User: The target is a four helix bundle protein from bacteria, and the binder is a nanobody. These are the starting sequences.
Target: MKDFRELKCWQACRELQLFVVKKVVPLLPKEEKYRLVDQIVRAARSTTANIAEGYGRYHYLDNAKFCSNSRGSSYEVLDRLQAARDEELISEETFKEGEVLVWDAVKITNGYMNYLKKAKDPNA
Starting binder: QVQLQESGGGLVQAGGSLRLSCAASGNSISNYSMGWYRQAPGKEREFVAAISILGSTLYADSVKGRFTISRDNAKNTVYLQMNSLKPEDTAVYYCASGAGEYWGQGTQVTVSS

Advisor: Structures and outcomes alike are computed: each effect is judged from how the modelled interface scores, and none has been measured in an experiment.

User: Take the starting binder as the reference. Is A99M good or bad for binding?

Advisor: Bad, by prediction. Counting straight along the chain, Ala99 sits in CDR3, where its backbone hydrogen-bonds to the target's Glu15 and its small side chain packs against Glu15 and Leu18. With Met99 the model finds no placement it can trust. Methionine is greasy enough for Leu18, so its extra length is the likelier problem. The reference stays as it is.

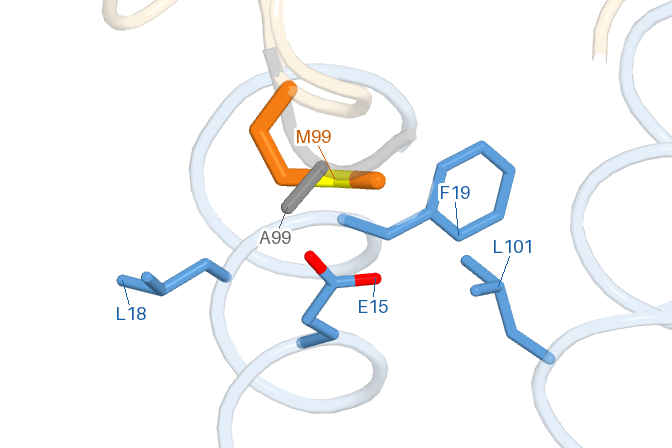
A99M in close-up, with the old side chain gray, the new one orange and target residues Glu15, Leu18, Phe19 and Leu101 blue. These views use one predicted model apiece and draw its polar contacts as dashes; the text follows the consensus of the predictions, so the two can differ.

User: Describe the change in predicted affinity resulting from S33K.

Advisor: Predicted affinity falls. Ser33, in CDR1, only grazes the target's Glu15, Leu101 and Asp104. Lysine could in principle pair with either acid, yet the variant yields no dependable pose. A long side chain may simply be too big for this spot. The reference is unchanged.

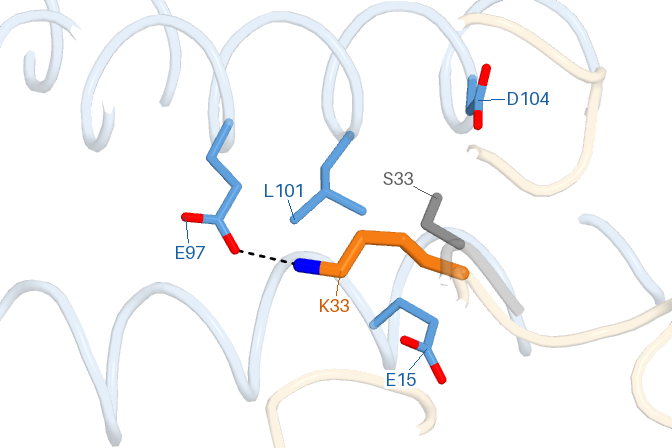
S33K in close-up, with target residues Glu15, Glu97, Leu101 and Asp104.

User: Tell me plainly whether N31Y helps or harms the binder's binding.

Advisor: It harms binding, according to the model. Asn31 is a CDR1 residue that hydrogen-bonds to the target's Lys8 and Gln11 and also packs on Gln11. Tyr31 leaves the binder without a reliable position on the target. Tyrosine is much bulkier and mostly aromatic, which probably suits these polar neighbours less well. Asn31 stays in the reference.

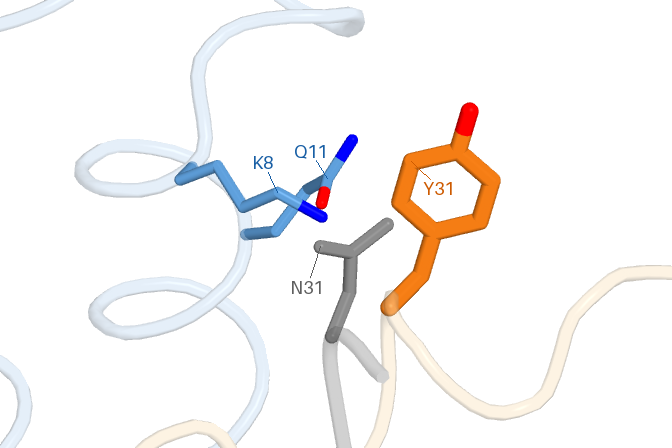
N31Y in close-up, with target residues Lys8 and Gln11.

User: Real talk, is G100D bad news for binding?

Advisor: Yes, predicted binding suffers. Gly100 lies in CDR3 and touches the target's Lys23 only lightly. An aspartate here might be expected to attract that lysine, but the modelled complex loses its definition instead. The contacts don't explain why. The reference keeps Gly100.

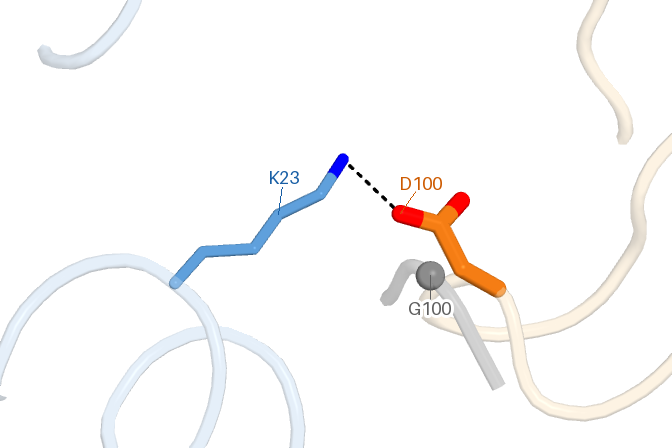
G100D in close-up, with target residue Lys23.

User: Good or bad for binding: S52I?

Advisor: Bad, the predictions say. Ser52, in CDR2, hydrogen-bonds to the target's Asp104. Ile52 has no group that can do this and is larger as well, and the model can't place the variant with confidence. Losing a polar partner for Asp104 is a plausible cause, though size may matter too. The reference holds.

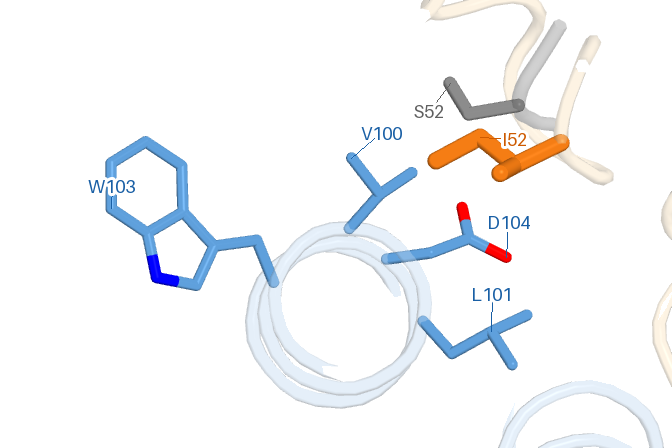
S52I in close-up, with target residues Val100, Leu101, Trp103 and Asp104.

User: Describe the change in predicted affinity when position 31 is tried again, this time as N31R.

Advisor: Predicted affinity rises, so N31R joins the reference. Asn31's hydrogen bonds to the target's Lys8 and Gln11 give way to a salt bridge between Arg31 and the target's Glu6, while the packing on Gln11 remains. Nearby, Ser30 gains hydrogen bonds to Lys8, and the backbone of Ser33 gains one to Glu15; Tyr37 loses its bond to Glu97. The likeliest reason is charge: arginine brings a positive group to an acidic residue that asparagine leaves unpaired.

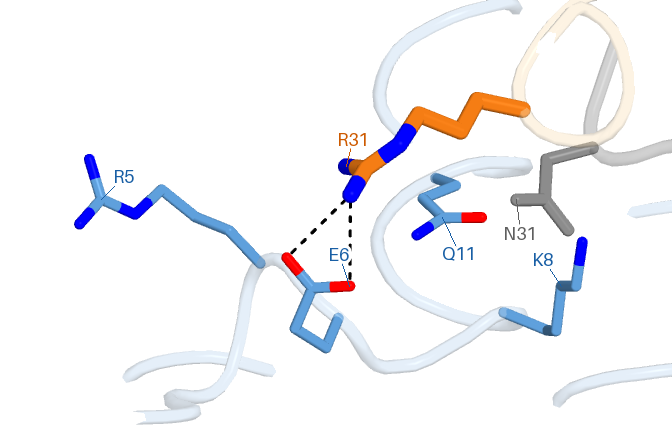
N31R in close-up, with target residues Arg5, Glu6, Lys8 and Gln11.

User: With Arg31 now in the reference, tell me plainly whether R31S helps or harms binding.

Advisor: It harms predicted binding. Ser31 still packs on the target's Gln11, and the binder's Tyr37 regains its hydrogen bond to Glu97, but the salt bridge to Glu6 is gone. Serine is short and uncharged, so it can't replace that pairing, which seems to be worth more than what Tyr37 recovers. Arg31 stays.

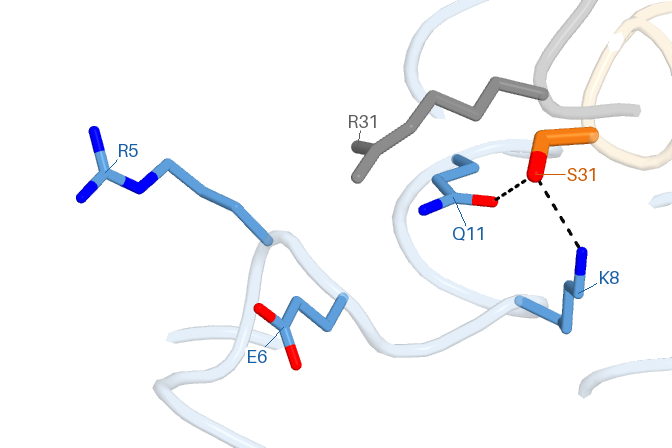
R31S in close-up, with target residues Arg5, Glu6, Lys8 and Gln11.

User: Back to CDR2. Real talk, is S52T bad news for binding?

Advisor: Yes, and by a wide margin: predicted binding drops sharply. Threonine keeps the hydroxyl that serine has, so the ability to hydrogen-bond to the target's Asp104 isn't lost in principle. Even so, the variant has no trustworthy pose. The added methyl group is the main difference, which hints that space around position 52 is tight. Ser52 remains in the reference.

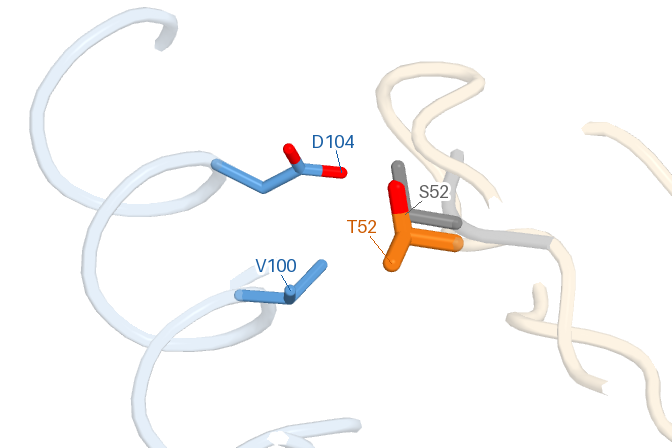
S52T laid onto the earlier design's pose, with target residues Val100 and Asp104.

User: Good or bad for binding: S52R?

Advisor: Bad, and the predicted loss is large. Arginine's positive charge ought to suit the target's Asp104, which Ser52 holds by a hydrogen bond, but the model gives no convincing placement for Arg52. Its bulk is the probable obstacle, in keeping with the threonine result. The reference doesn't change.

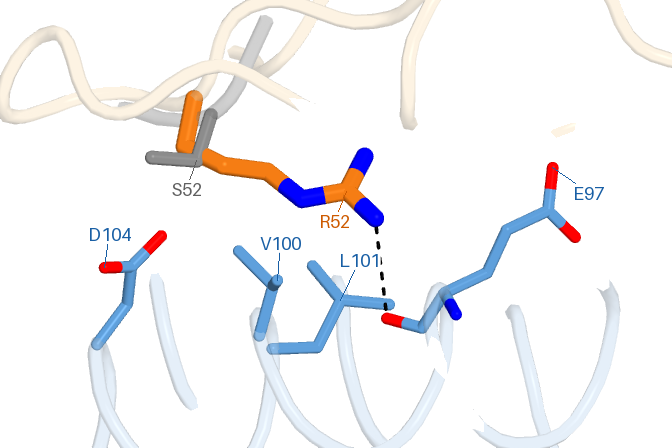
S52R in close-up, with target residues Glu97, Val100, Leu101 and Asp104.

User: Describe the change in predicted affinity resulting from Y32K.

Advisor: Predicted affinity rises, and Y32K is carried forward. In CDR1, Tyr32 only packs on the target's Glu15; Lys32 keeps that packing and adds a salt bridge to the same residue, despite sitting near the like-charged Arg14. Around it, Arg31 trades its salt bridge with Glu6 for a hydrogen bond to Gln11, Ser30 loses its bonds to Lys8, and the binder's Glu101 begins to pack on Lys22. The new charge pairing with Glu15 probably outweighs the losses.

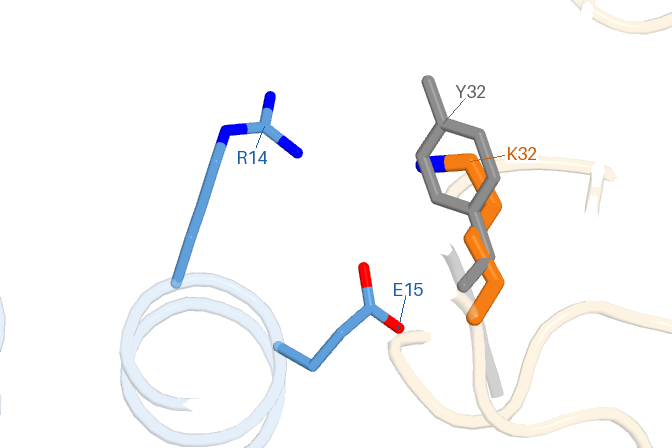
Y32K in close-up, with target residues Arg14 and Glu15.

User: Against this newer reference, tell me plainly whether S52N helps or harms binding.

Advisor: It harms binding badly, as modelled. Asparagine is polar and could hydrogen-bond to the target's Asp104 as Ser52 does, yet no firm pose emerges. Asparagine is also the larger residue, so crowding is again a reasonable inference. The reference retains Ser52.

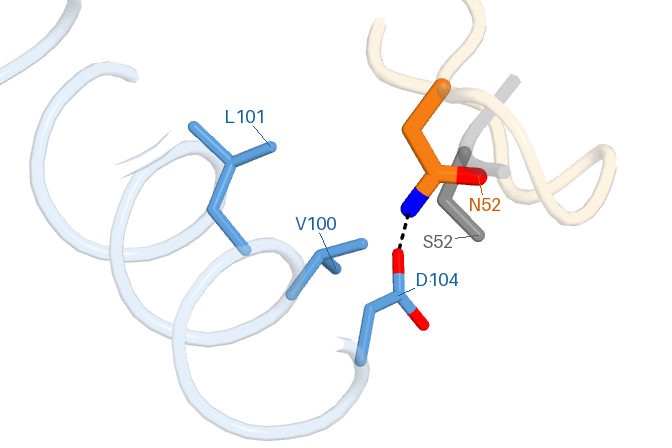
S52N in close-up, with target residues Val100, Leu101 and Asp104.

User: Real talk, is E101D bad news for binding?

Advisor: No, it's neutral news: predicted binding is about the same. In CDR3, Glu101 forms a salt bridge with the target's Arg14, packs on Leu18 and Lys22, and lies near the like-charged Glu15. Asp101 keeps only the packing on Lys22. Ser33 also loses its backbone hydrogen bond to Glu15, and Arg31 comes close to Lys8. Those losses would suggest a weaker variant, and the contacts don't show what offsets them. With no gain, Glu101 stays in the reference.

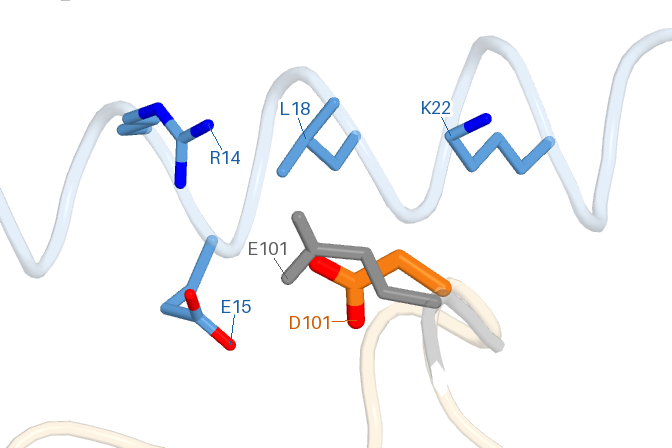
E101D in close-up, with target residues Arg14, Glu15, Leu18 and Lys22.

User: Good or bad for binding: I53V?

Advisor: Bad, with a large predicted loss. Ile53, in CDR2, packs on the target's Ala12, and its backbone hydrogen-bonds to Asp104. Valine is just as greasy in character but slightly smaller, and the model fails to settle on a pose. It may fill the space beside Ala12 less completely. Ile53 is kept.

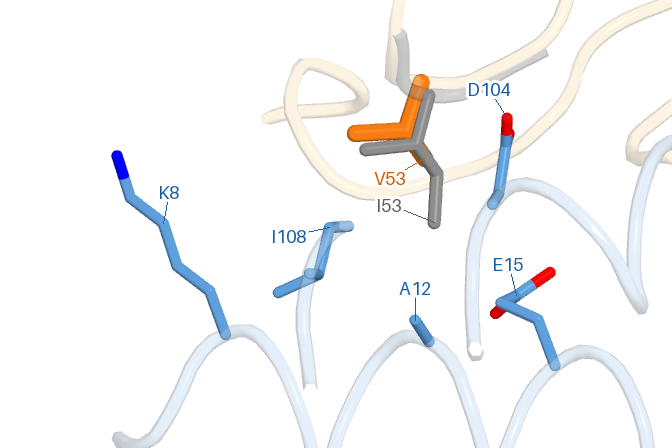
I53V in close-up, with target residues Lys8, Ala12, Glu15, Asp104 and Ile108.

User: Describe the change in predicted affinity resulting from L54W.

Advisor: Predicted affinity falls steeply. Leu54, next along CDR2, packs on the target's Asp104, Lys107 and Ile108, with a backbone hydrogen bond to Asp104. Trp54 leaves the binding position uncertain. Tryptophan is hydrophobic too, so its much greater size is the likelier fault. The reference keeps Leu54.

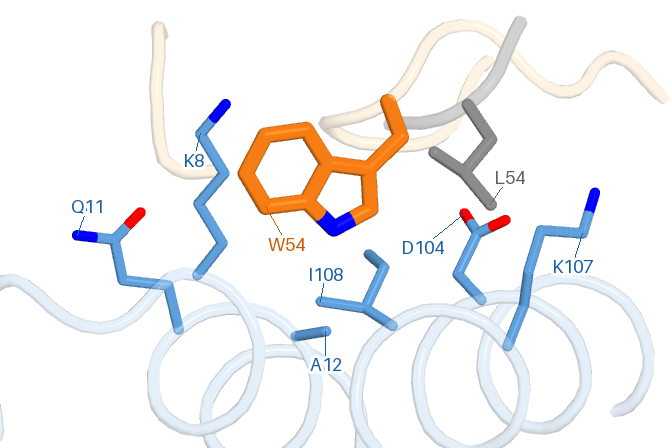
L54W in close-up, with target residues Lys8, Gln11, Ala12, Asp104, Lys107 and Ile108.

User: Tell me plainly whether S52G, which makes position 52 smaller, helps or harms binding.

Advisor: It harms predicted binding. Gly52 has no side chain to hydrogen-bond to the target's Asp104; it makes only slight contact with Asp104 and Val100, and the binder adopts a different pose. Removing the hydroxyl probably costs an anchor, so being small isn't enough here. Ser52 stays.

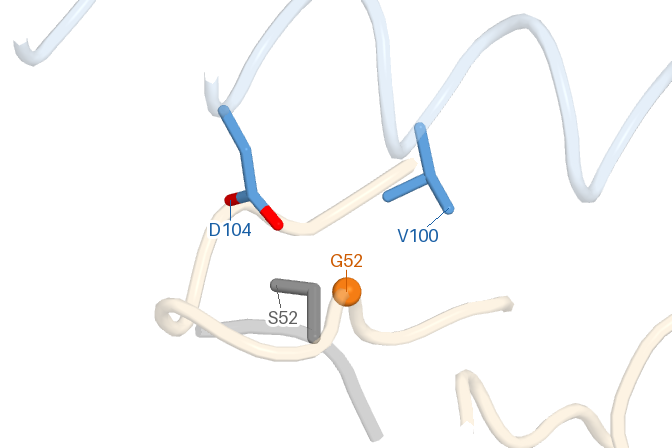
S52G in close-up, with target residues Val100 and Asp104.

User: Real talk, is A99Q bad news for binding?

Advisor: Yes, predicted binding suffers. In the current reference Ala99 packs on the target's Leu18. Gln99 does so too and adds Phe19, but elsewhere the binder's Phe47 loses its packing on Glu97 and Glu101 loses its packing on Lys22. The larger side chain may be disturbing its neighbours' fit. The reference is unchanged.

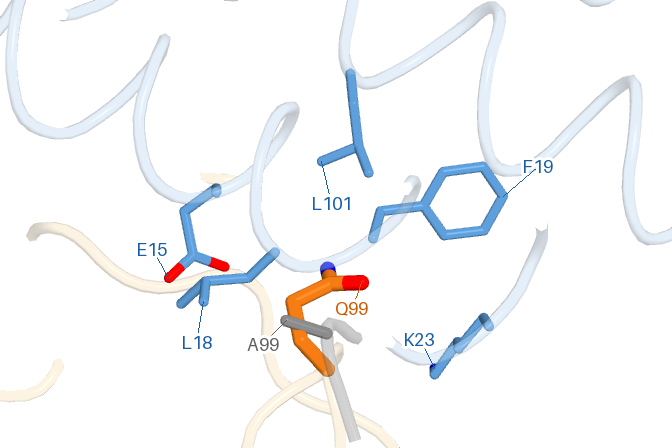
A99Q in close-up, with target residues Glu15, Leu18, Phe19, Lys23 and Leu101.

User: Good or bad for binding: A99V?

Advisor: Bad, the model predicts. Val99 also packs on both Leu18 and Phe19 of the target, while Phe47 again loses Glu97 and Glu101 loses both Leu18 and Lys22. Valine is hydrophobic where glutamine is polar, so size looks like the shared difficulty. Ala99 remains.

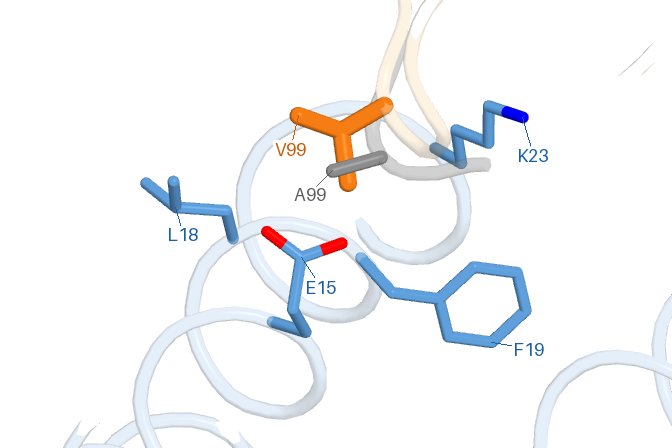
A99V in close-up, with target residues Glu15, Leu18, Phe19 and Lys23.

User: Describe the change in predicted affinity resulting from L54I.

Advisor: Predicted affinity rises by a large amount, and L54I enters the reference. Ile54 still packs on the target's Asp104 and Ile108 but gives up Lys107 and the backbone hydrogen bond to Asp104. Elsewhere, Ser56 gains a hydrogen bond to Asp104, Ile53 packs on Gln11, and Arg31 recovers its salt bridge with Glu6. Arg31's bond to Gln11, Gly98's backbone bond to Lys23 and Glu101's salt bridge with Arg14 are lost. Isoleucine matches leucine in size and greasiness, so its different shape presumably lets the surrounding loop fit better.

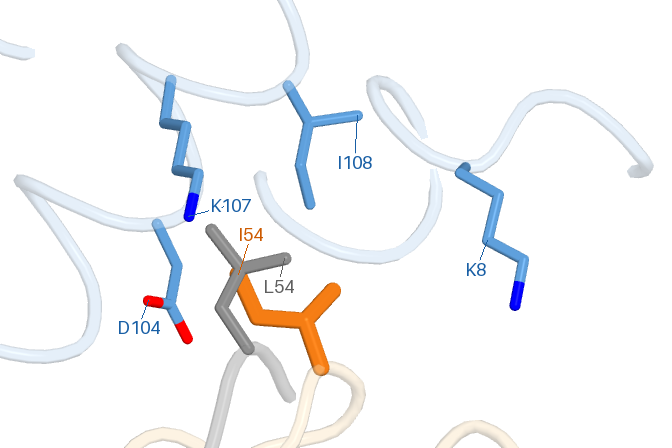
L54I in close-up, with target residues Lys8, Asp104, Lys107 and Ile108.

User: With Ile54 in place, tell me plainly whether E101G helps or harms binding.

Advisor: It harms predicted binding severely. Glu101 now packs on the target's Lys22, and Gly101 has no lasting contact with the target. Ser33 gains a hydrogen bond to Glu15, but Lys32 loses both its packing and its salt bridge there. Glycine lacks the acidic side chain that can sit favourably beside Lys22, a likely part of the loss. The reference stands.

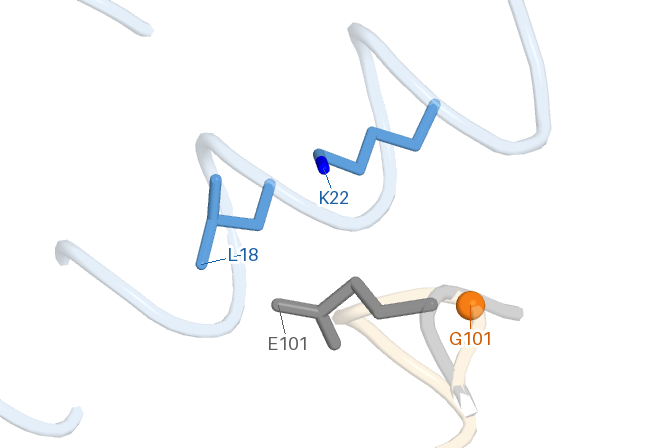
E101G in close-up, with target residues Leu18 and Lys22.

User: Which design finishes best, and what does this target want from a binder?

Advisor: The best design carries N31R, Y32K and L54I together, and is predicted to bind far better than the starting binder.
Final binder: QVQLQESGGGLVQAGGSLRLSCAASGNSISRKSMGWYRQAPGKEREFVAAISIIGSTLYADSVKGRFTISRDNAKNTVYLQMNSLKPEDTAVYYCASGAGEYWGQGTQVTVSS

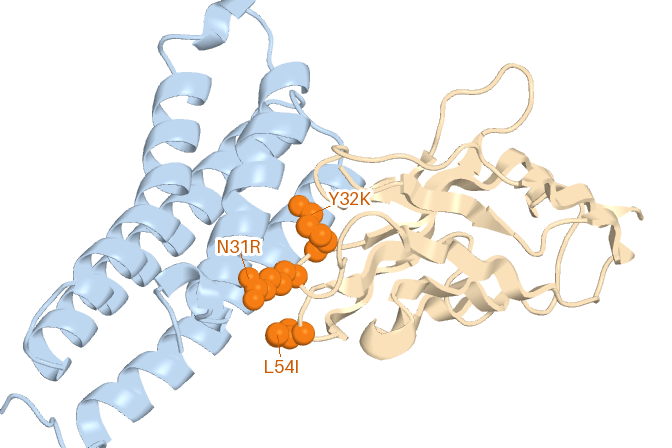
The whole final complex, with the target pale blue, the binder pale orange and the side chains that differ from the start shown as orange spheres.

The predictions favor positive side chains in CDR1, where the target offers acids: Arg31 for Glu6 and Lys32 for Glu15. Position 33 is better left as serine than made lysine.

In CDR2, they favor a small hydroxyl at position 52 to meet Asp104; everything tried there, larger or smaller, does worse. Positions 53 and 54 want isoleucine against Ala12, Gln11, Asp104 and Ile108. Valine at 53 and tryptophan at 54 are both costly, so fit matters as well as greasiness.

In CDR3, position 99 should stay as small as alanine beside Leu18, and Gly100 is best not made aspartate. Position 101 wants an acid near Lys22: glutamate and aspartate come out about level, glycine far behind.

Tyr37, Phe47 and Leu58 also touch the target in the final model, around Lys23, Glu93, Lys96, Glu97 and Val100. No change is tried at them, so their importance is only suggested. The things to avoid are bulk at 52 and 99, and the loss of the charges that answer Glu6, Glu15 and Lys22.